Designing a nanobody against a DUF2283 domain-containing protein

The nanobody covers a surface of β-strands and adjoining loops, where aromatic and aliphatic side chains lie among charged ones. This surface belongs to a DUF2283 domain-containing protein from the bacterial candidate phyla. Every structure and every effect on binding described here comes from computation, with nothing measured.

Target sequence: MIKNVNMKIQYDKIADAMYIYFKKGAVAQTKKISNRVLLDLDKEGNVLGMELLVASSQMSKKEIGKVSFEAPVYA

Starting nanobody: QVQLVESGGGSVQAGGSLRLSCAASGNTSSLFYMGWFRQGPGKEREGVASIRLNVGTAYYTDSVKGRFTISQDNAKNTIYLQMNSLKPEDTAMYFCAGSVEVYILKFAKESYDYWGRGTQVTVSS

Residues are numbered sequentially along each chain, rather than by an antibody scheme. Every change is in the nanobody, and each candidate is built from and compared with the current lead, the best design so far.

What does Y33V+Y59I+F107I, one change in each CDR, do to the starting design? Computed binding goes down sharply, and the candidate cannot be placed reliably on the target. In the starting design, Y33 and Y59 hydrogen-bond to the target's E51, while Y59 and F107 between them cover its I14, A15 and L53. The aliphatic replacements supply neither hydroxyls nor broad rings, though their individual effects cannot be separated.

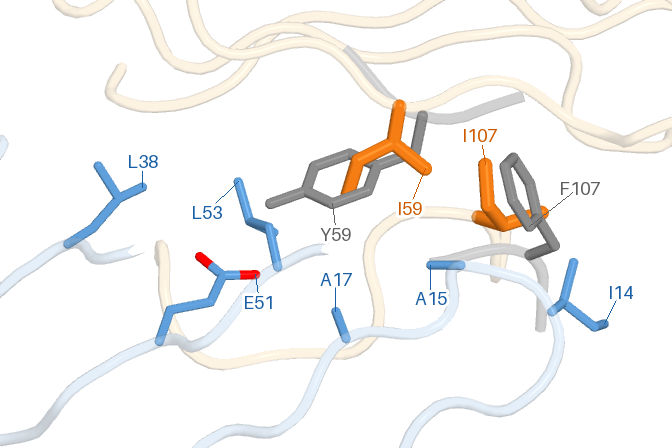
Y59I and F107I near target I14, A15, E51 and L53, with old side chains gray, new ones orange and target residues blue. Here and below, any dashes link polar atoms that lie close in one sampled model; the description keeps to bonds found in a majority of the models.

How does Y103V+F107Y fare in CDR3? It underperforms in silico. Y103 lies against the target's Y19 and Y21, whereas valine reaches only Y19. Y107 keeps the contacts with target I14 and A15, and the nanobody's R52 gains a salt bridge to target E51. Lost aromatic contact at 103 is a plausible cause, although the new hydroxyl at 107 may also matter.

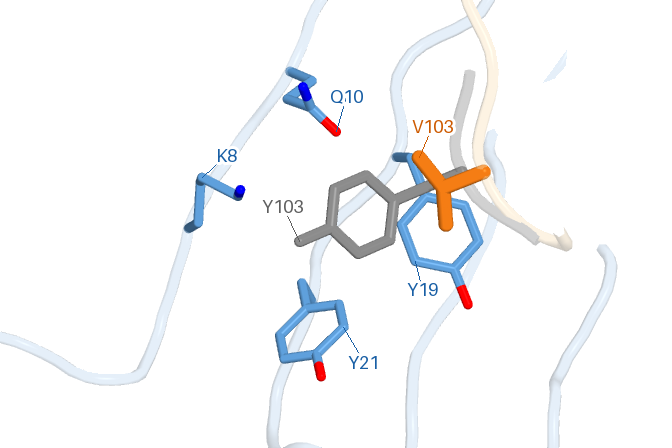
Y103V beside target K8, Q10, Y19 and Y21.

What about V102I+Y103K+L105D, all in CDR3? Predicted affinity is far lower, and no dependable binding arrangement emerges. The original residues meet the target's V27, its Y19 and Y21, and its Q10 and D12, respectively. Aspartate at 105 could be repelled by D12, and lysine gives up the ring at 103, but neither is tested alone.

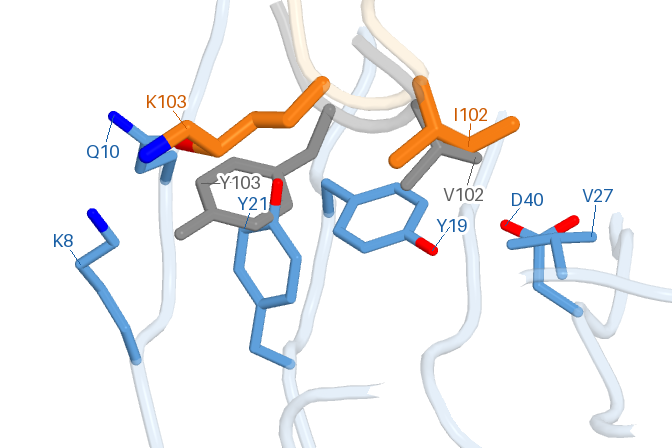
Y103K and V102I near target Y19, Y21 and V27.

What happens with Y33R alone, in CDR1? The change is predicted to be tolerated, with no clear gain, so the starting design remains the current lead. A salt bridge to the target's E51 replaces the hydrogen bond. The nanobody's R52 also gains contacts with target E51 and L38, while V102 loses target V27. Swapping one polar partner for another seems to be an even trade here.

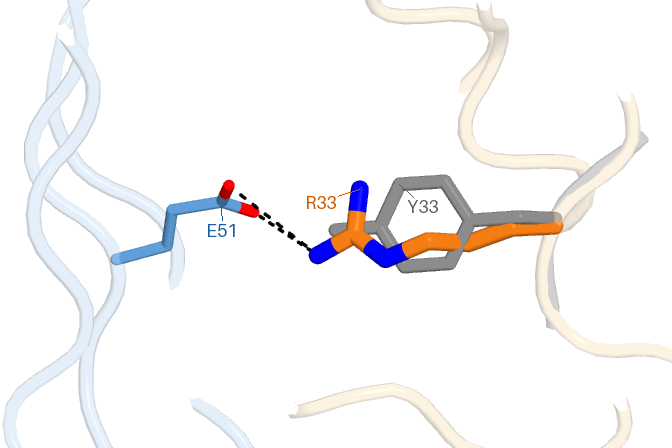
Y33R next to target E51.

How do the larger side chains of T57L+Y103W, in CDR2 and CDR3, compare? Predicted binding is essentially unchanged, and the pair is not kept. T57 touches the target's L53, and leucine extends that to K32, N35 and L38. Tryptophan stays against target Y19 and Y21 and adds a hydrogen bond to Y19. The contacts do not explain why this broader coverage brings no benefit.

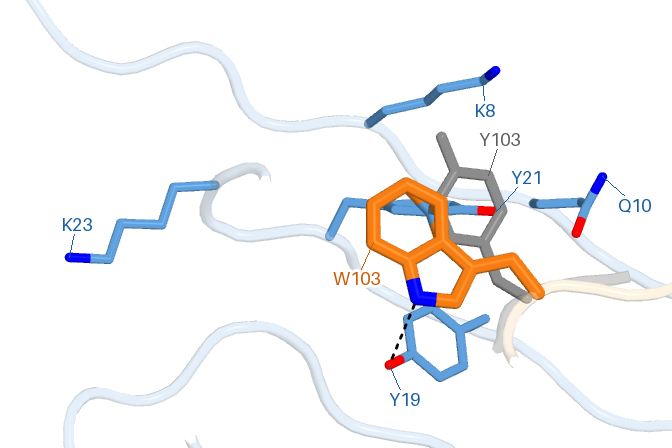
Y103W among target K8, Q10, Y19, Y21 and K23.

What follows from R52V+F107T, in CDR2 and CDR3? Predicted binding is greatly reduced, and the model finds no convincing complex. R52 normally hydrogen-bonds to the target's T30 and forms a salt bridge with D40, and valine can do neither. Threonine also offers much less nonpolar surface than F107 to target I14 and A15. Either loss could contribute.

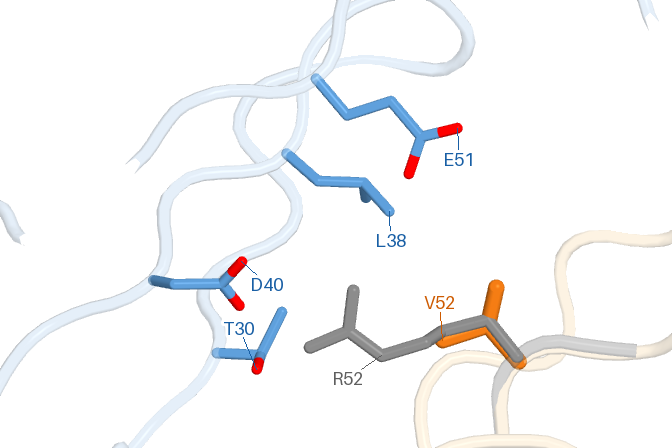
R52V, laid onto the earlier design's pose, near target T30, L38, D40 and E51.

Where does Y33M+Y59F+K106F, spanning the three CDRs, leave the design? It underperforms badly in silico, with its position on the target uncertain. The two tyrosines hydrogen-bond to the target's E51, and K106 forms a salt bridge with it, besides touching target A15 and making a backbone hydrogen bond with D12. All three replacements are nonpolar, which probably leaves the E51 carboxylate short of partners.

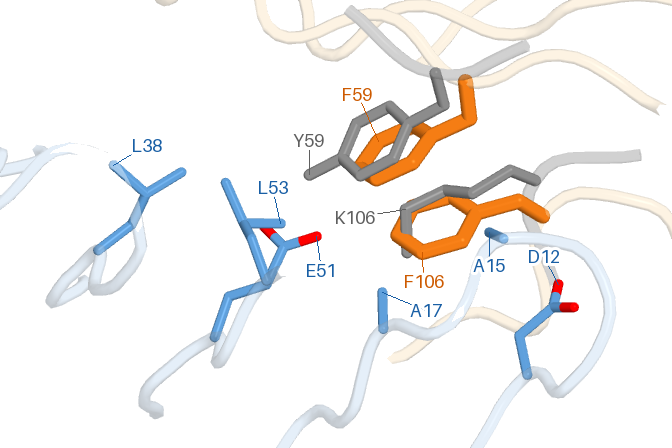
K106F and Y59F near target D12, A15, E51 and L53.

What is the effect of Y59R in CDR2 with L105F+F107P in CDR3? Computed binding drops steeply, and no trustworthy pose remains. Arginine might pair with the target's E51, but it lacks the ring that Y59 lays over A15 and L53. Phenylalanine adds bulk where L105 meets target Q10 and D12. Proline removes the ring beside target I14 and A15 and may distort the loop, so several explanations are open.

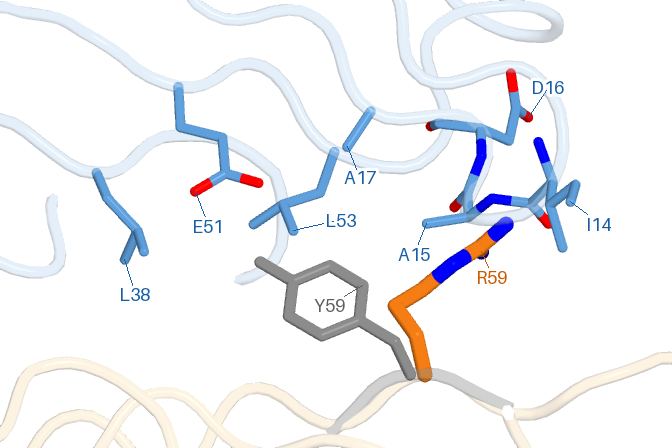
Y59R, laid onto the earlier design's pose, near target A15, E51 and L53.

How does the CDR2 pair R52Y+Y59M perform? It is predicted to be severely damaging, and the complex cannot be modelled with confidence. Tyrosine lacks the charge that R52 presents to the target's D40, and methionine lacks the hydroxyl that Y59 presents to E51. Weakening the pairing with both acids at once may be the cause.

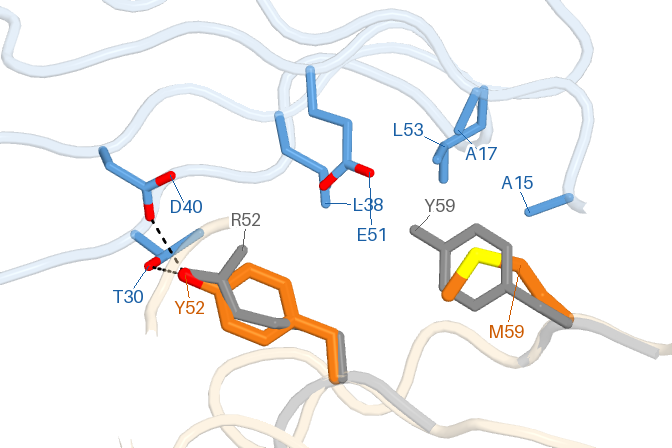
R52Y and Y59M near target T30, D40, E51 and L53.

What comes of the polar set R52Q+V55S+L105N, in CDR2 and CDR3? Predicted affinity is lower. Q52 keeps the hydrogen bond to the target's T30 but loses the salt bridge to D40. S55 retains only L38 of valine's contacts with target T30 and L38, and N105 leaves target Q10 and merely grazes D12. New contacts from the nanobody's N54 to target T30 and from T57 to target L38 apparently do not compensate.

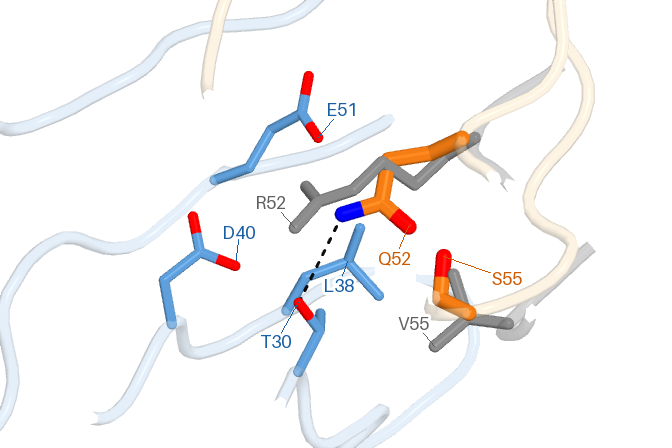
R52Q and V55S near target T30, L38, D40 and E51.

What does Y33R+R52F+L105P produce across the three CDRs? Computed binding goes far down, with no reliable placement on the target. Since Y33R alone is tolerated in silico, suspicion falls on the other two changes. Phenylalanine cannot make R52's polar bonds to target T30 and D40, and proline may bend CDR3 where L105 meets target Q10 and D12.

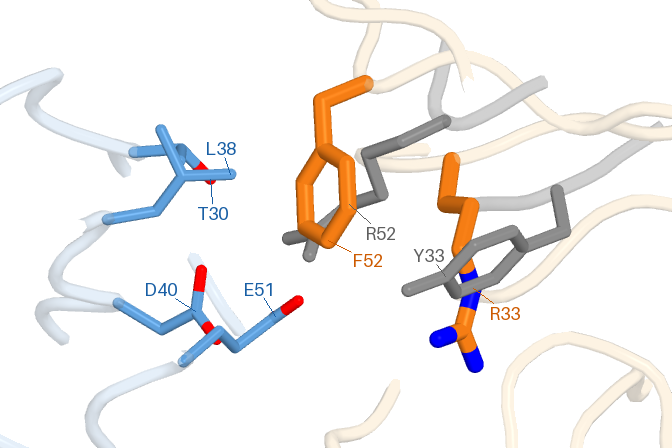
R52F and Y33R near target T30, L38, D40 and E51.

How does the single CDR3 change V102Y fare? It outperforms the starting design in silico and becomes the current lead. Valine touches only the target's V27, whereas tyrosine keeps that contact and reaches Y19 and D40. The gain belongs to this one change, and it suggests that the ring fills space along the target's strands that valine leaves empty.

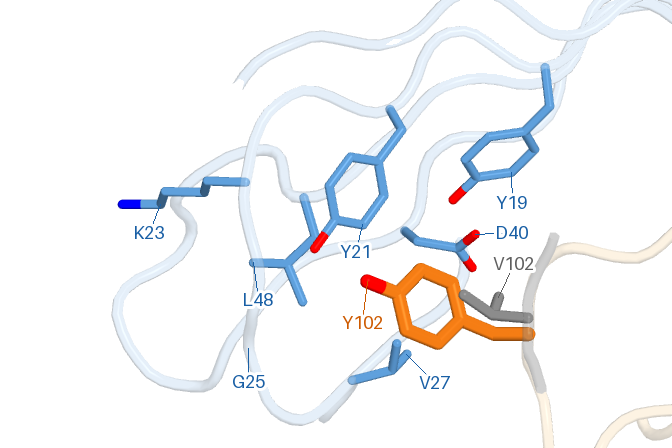
V102Y among target Y19, Y21, V27, D40 and L48.

What does T57V+Y103F, in CDR2 and CDR3, do to this lead? Predicted binding is improved, and both changes are carried forward. Valine resembles threonine in shape but has a methyl in place of the hydroxyl, and it meets the target's K32 and L38 as well as L53. F103 keeps target Y19 and Y21 and adds K8 and Q10. The larger leucine and tryptophan bring no predicted gain at these positions, so lower polarity at similar size may be what helps, though the credit cannot be divided.

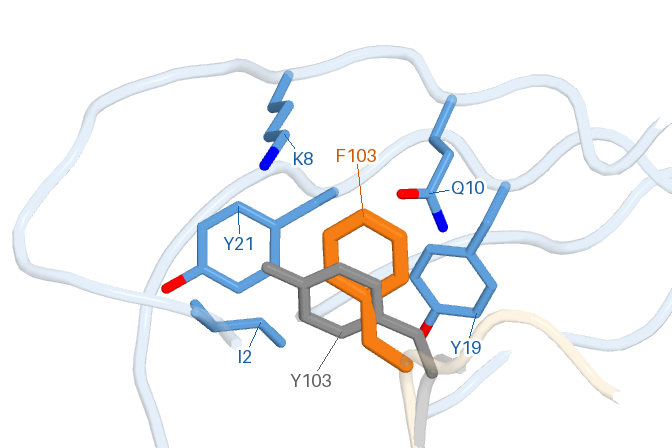
Y103F beside target K8, Q10, Y19 and Y21.

What happens when CDR3 takes Y102S? Predicted binding is reduced. Serine still touches the target's V27 but no longer reaches Y19 or D40. Elsewhere, the nanobody's F103 loses target K8, Y59 loses its close fit against target E51, and framework residue T61 loses target I14. A hydroxyl on a short side chain is apparently no substitute for the ring, which may also help seat the rest of the nanobody.

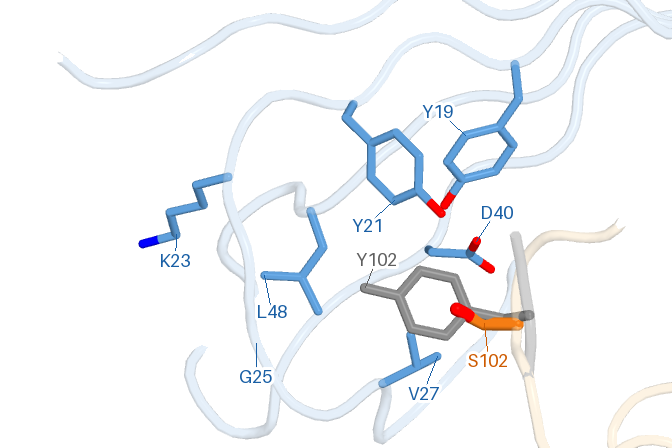
Y102S near target Y19, Y21, V27 and D40.

How does F32Y in CDR1 with Y102F+A108R in CDR3 compare? The set is predicted to be advantageous and becomes the current lead. Y32 stays against the target's V27 and adds a hydrogen bond to its backbone. F102 keeps target Y19 and V27 and exchanges D40 for Y21 and L48, more hydrophobic surroundings that should suit a plain ring. The nanobody's V55 also gains target K32. Neither alanine nor arginine at 108 makes a lasting target contact, and no change is isolated as the cause.

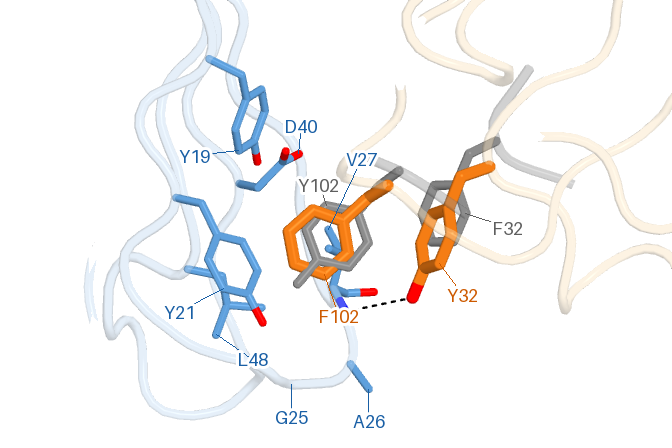
Y102F and F32Y near target Y19, Y21, V27 and L48.

What results from Y32V+Y59L, in CDR1 and CDR2? Predicted affinity is much lower. V32 loses both the hydrogen bond and the side-chain contact with the target's V27. L59 keeps target A15 but gives up E51 and L53. The nanobody's Y33 and R52 pick up bonds to E51, yet V55, V57 and T61 lose target T30, L38 and I14, respectively. The shorter side chains seem unable to span the gaps that the tyrosines fill.

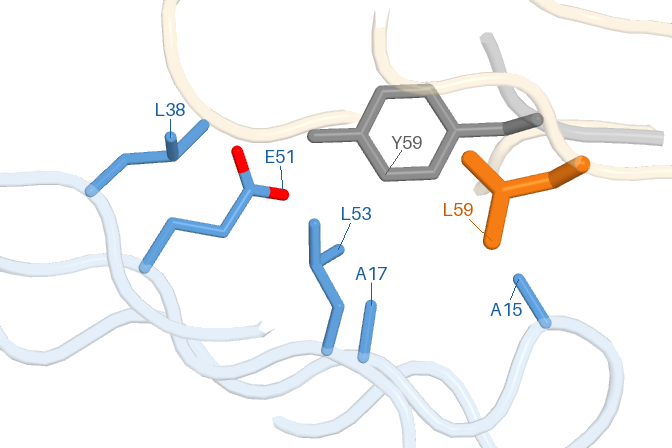
Y59L near target A15, L38, E51 and L53.

What about F102L+L105Q in CDR3? Computed binding goes down. Leucine at 102 holds the target's Y19 and V27 but loses Y21 and L48. Q105 keeps target Q10 and D12 and adds hydrogen bonds to Q10 and the backbone of Y11, while the nanobody's Y59 and T61 lose close contact with target E51 and I14. The new bonds may not repay the loss of the ring, or glutamine may carry a cost of its own.

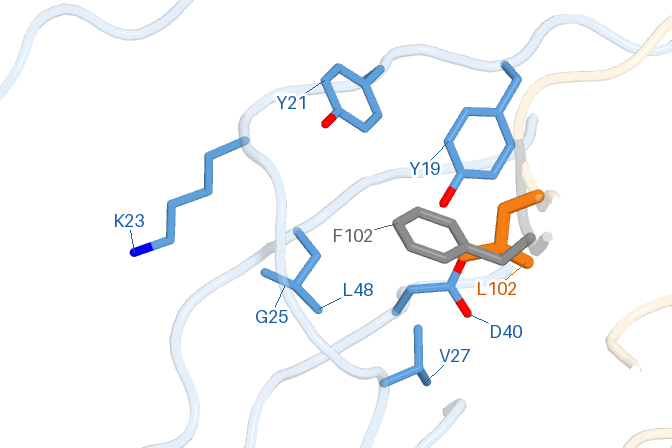
F102L among target Y19, Y21, V27 and L48.

How does V55N alone fare in CDR2? It underperforms the current lead in silico. Valine nestles against the target's T30, K32 and L38, whereas asparagine only brushes T30 and L38. A new hydrogen bond from the nanobody's N54 to target T30 does not make up the difference. As with serine earlier, a polar side chain appears to fit this spot less well.

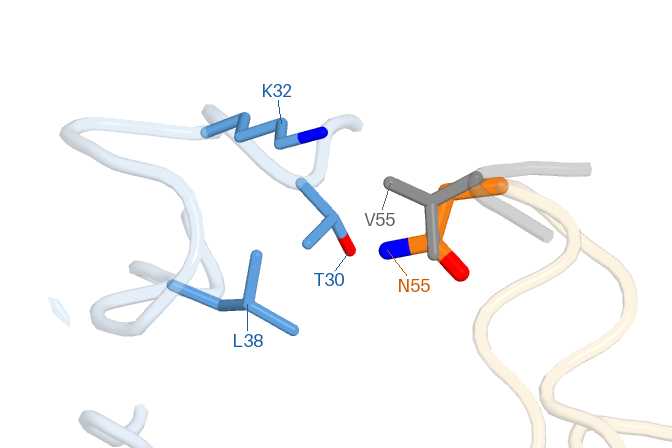
V55N beside target T30, K32 and L38.

What does Y59E in CDR2 with F103L+I104F in CDR3 do? Predicted binding is drastically reduced, and no credible pose is found. Glutamate would put a negative charge where Y59 hydrogen-bonds to the target's acidic E51. Leucine removes the ring lying against target K8, Q10, Y19 and Y21, and phenylalanine enlarges a residue that only skims target Q10 and D12. Charge repulsion is a likely contributor, but it is not tested separately.

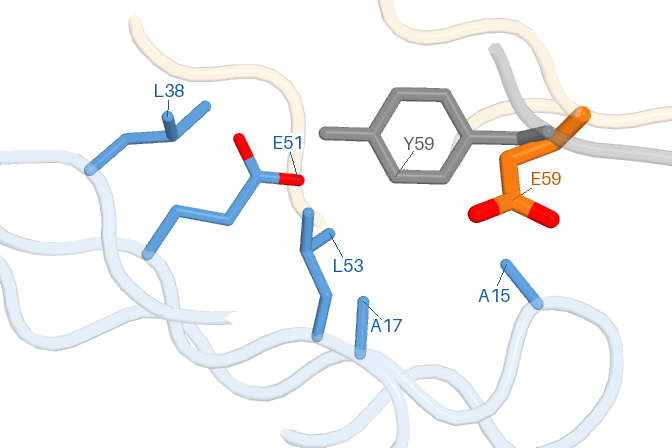
Y59E near target A15, L38, E51 and L53.

The best design overall carries F32Y+T57V+V102F+Y103F+A108R. Its predicted binding is far better than that of the starting design, and its interface is modelled with confidence.

Final nanobody: QVQLVESGGGSVQAGGSLRLSCAASGNTSSLYYMGWFRQGPGKEREGVASIRLNVGVAYYTDSVKGRFTISQDNAKNTIYLQMNSLKPEDTAMYFCAGSVEFFILKFRKESYDYWGRGTQVTVSS

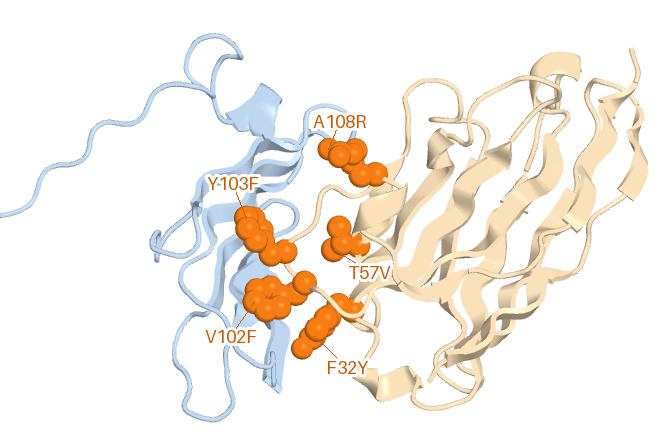
The whole final complex, with the target pale blue, the nanobody pale orange and side chains that differ from the start as orange spheres.

What does this target want from a binder? The predictions favor aromatic rings at CDR3 positions 102 and 103, against the target's Y19 and Y21 and their neighbors. The best design has phenylalanine at both, and the clearest evidence from single changes is for a ring at 102. They also favor small hydrophobic side chains at 55 and 57, around target L38, and a tyrosine at 32 that can reach the backbone of target V27.

The target's acids call for polar partners in these models: R52 for D40, and Y59 and K106 for E51. L105 and F107 cover the target's stretch from Q10 to A15. These five nanobody residues are changed only in combinations, so the case for each is less direct. Position 33 accepts arginine without a predicted gain, and the contacts give R108 no clear role.

The predictions argue against shrinking the rings at 102 and 103, making 55 polar, removing the charge at 52 or replacing Y59. They also give no reason to add bulk or hydrogen bonds for their own sake, since candidates that gain such contacts can still show equal or lower computed binding.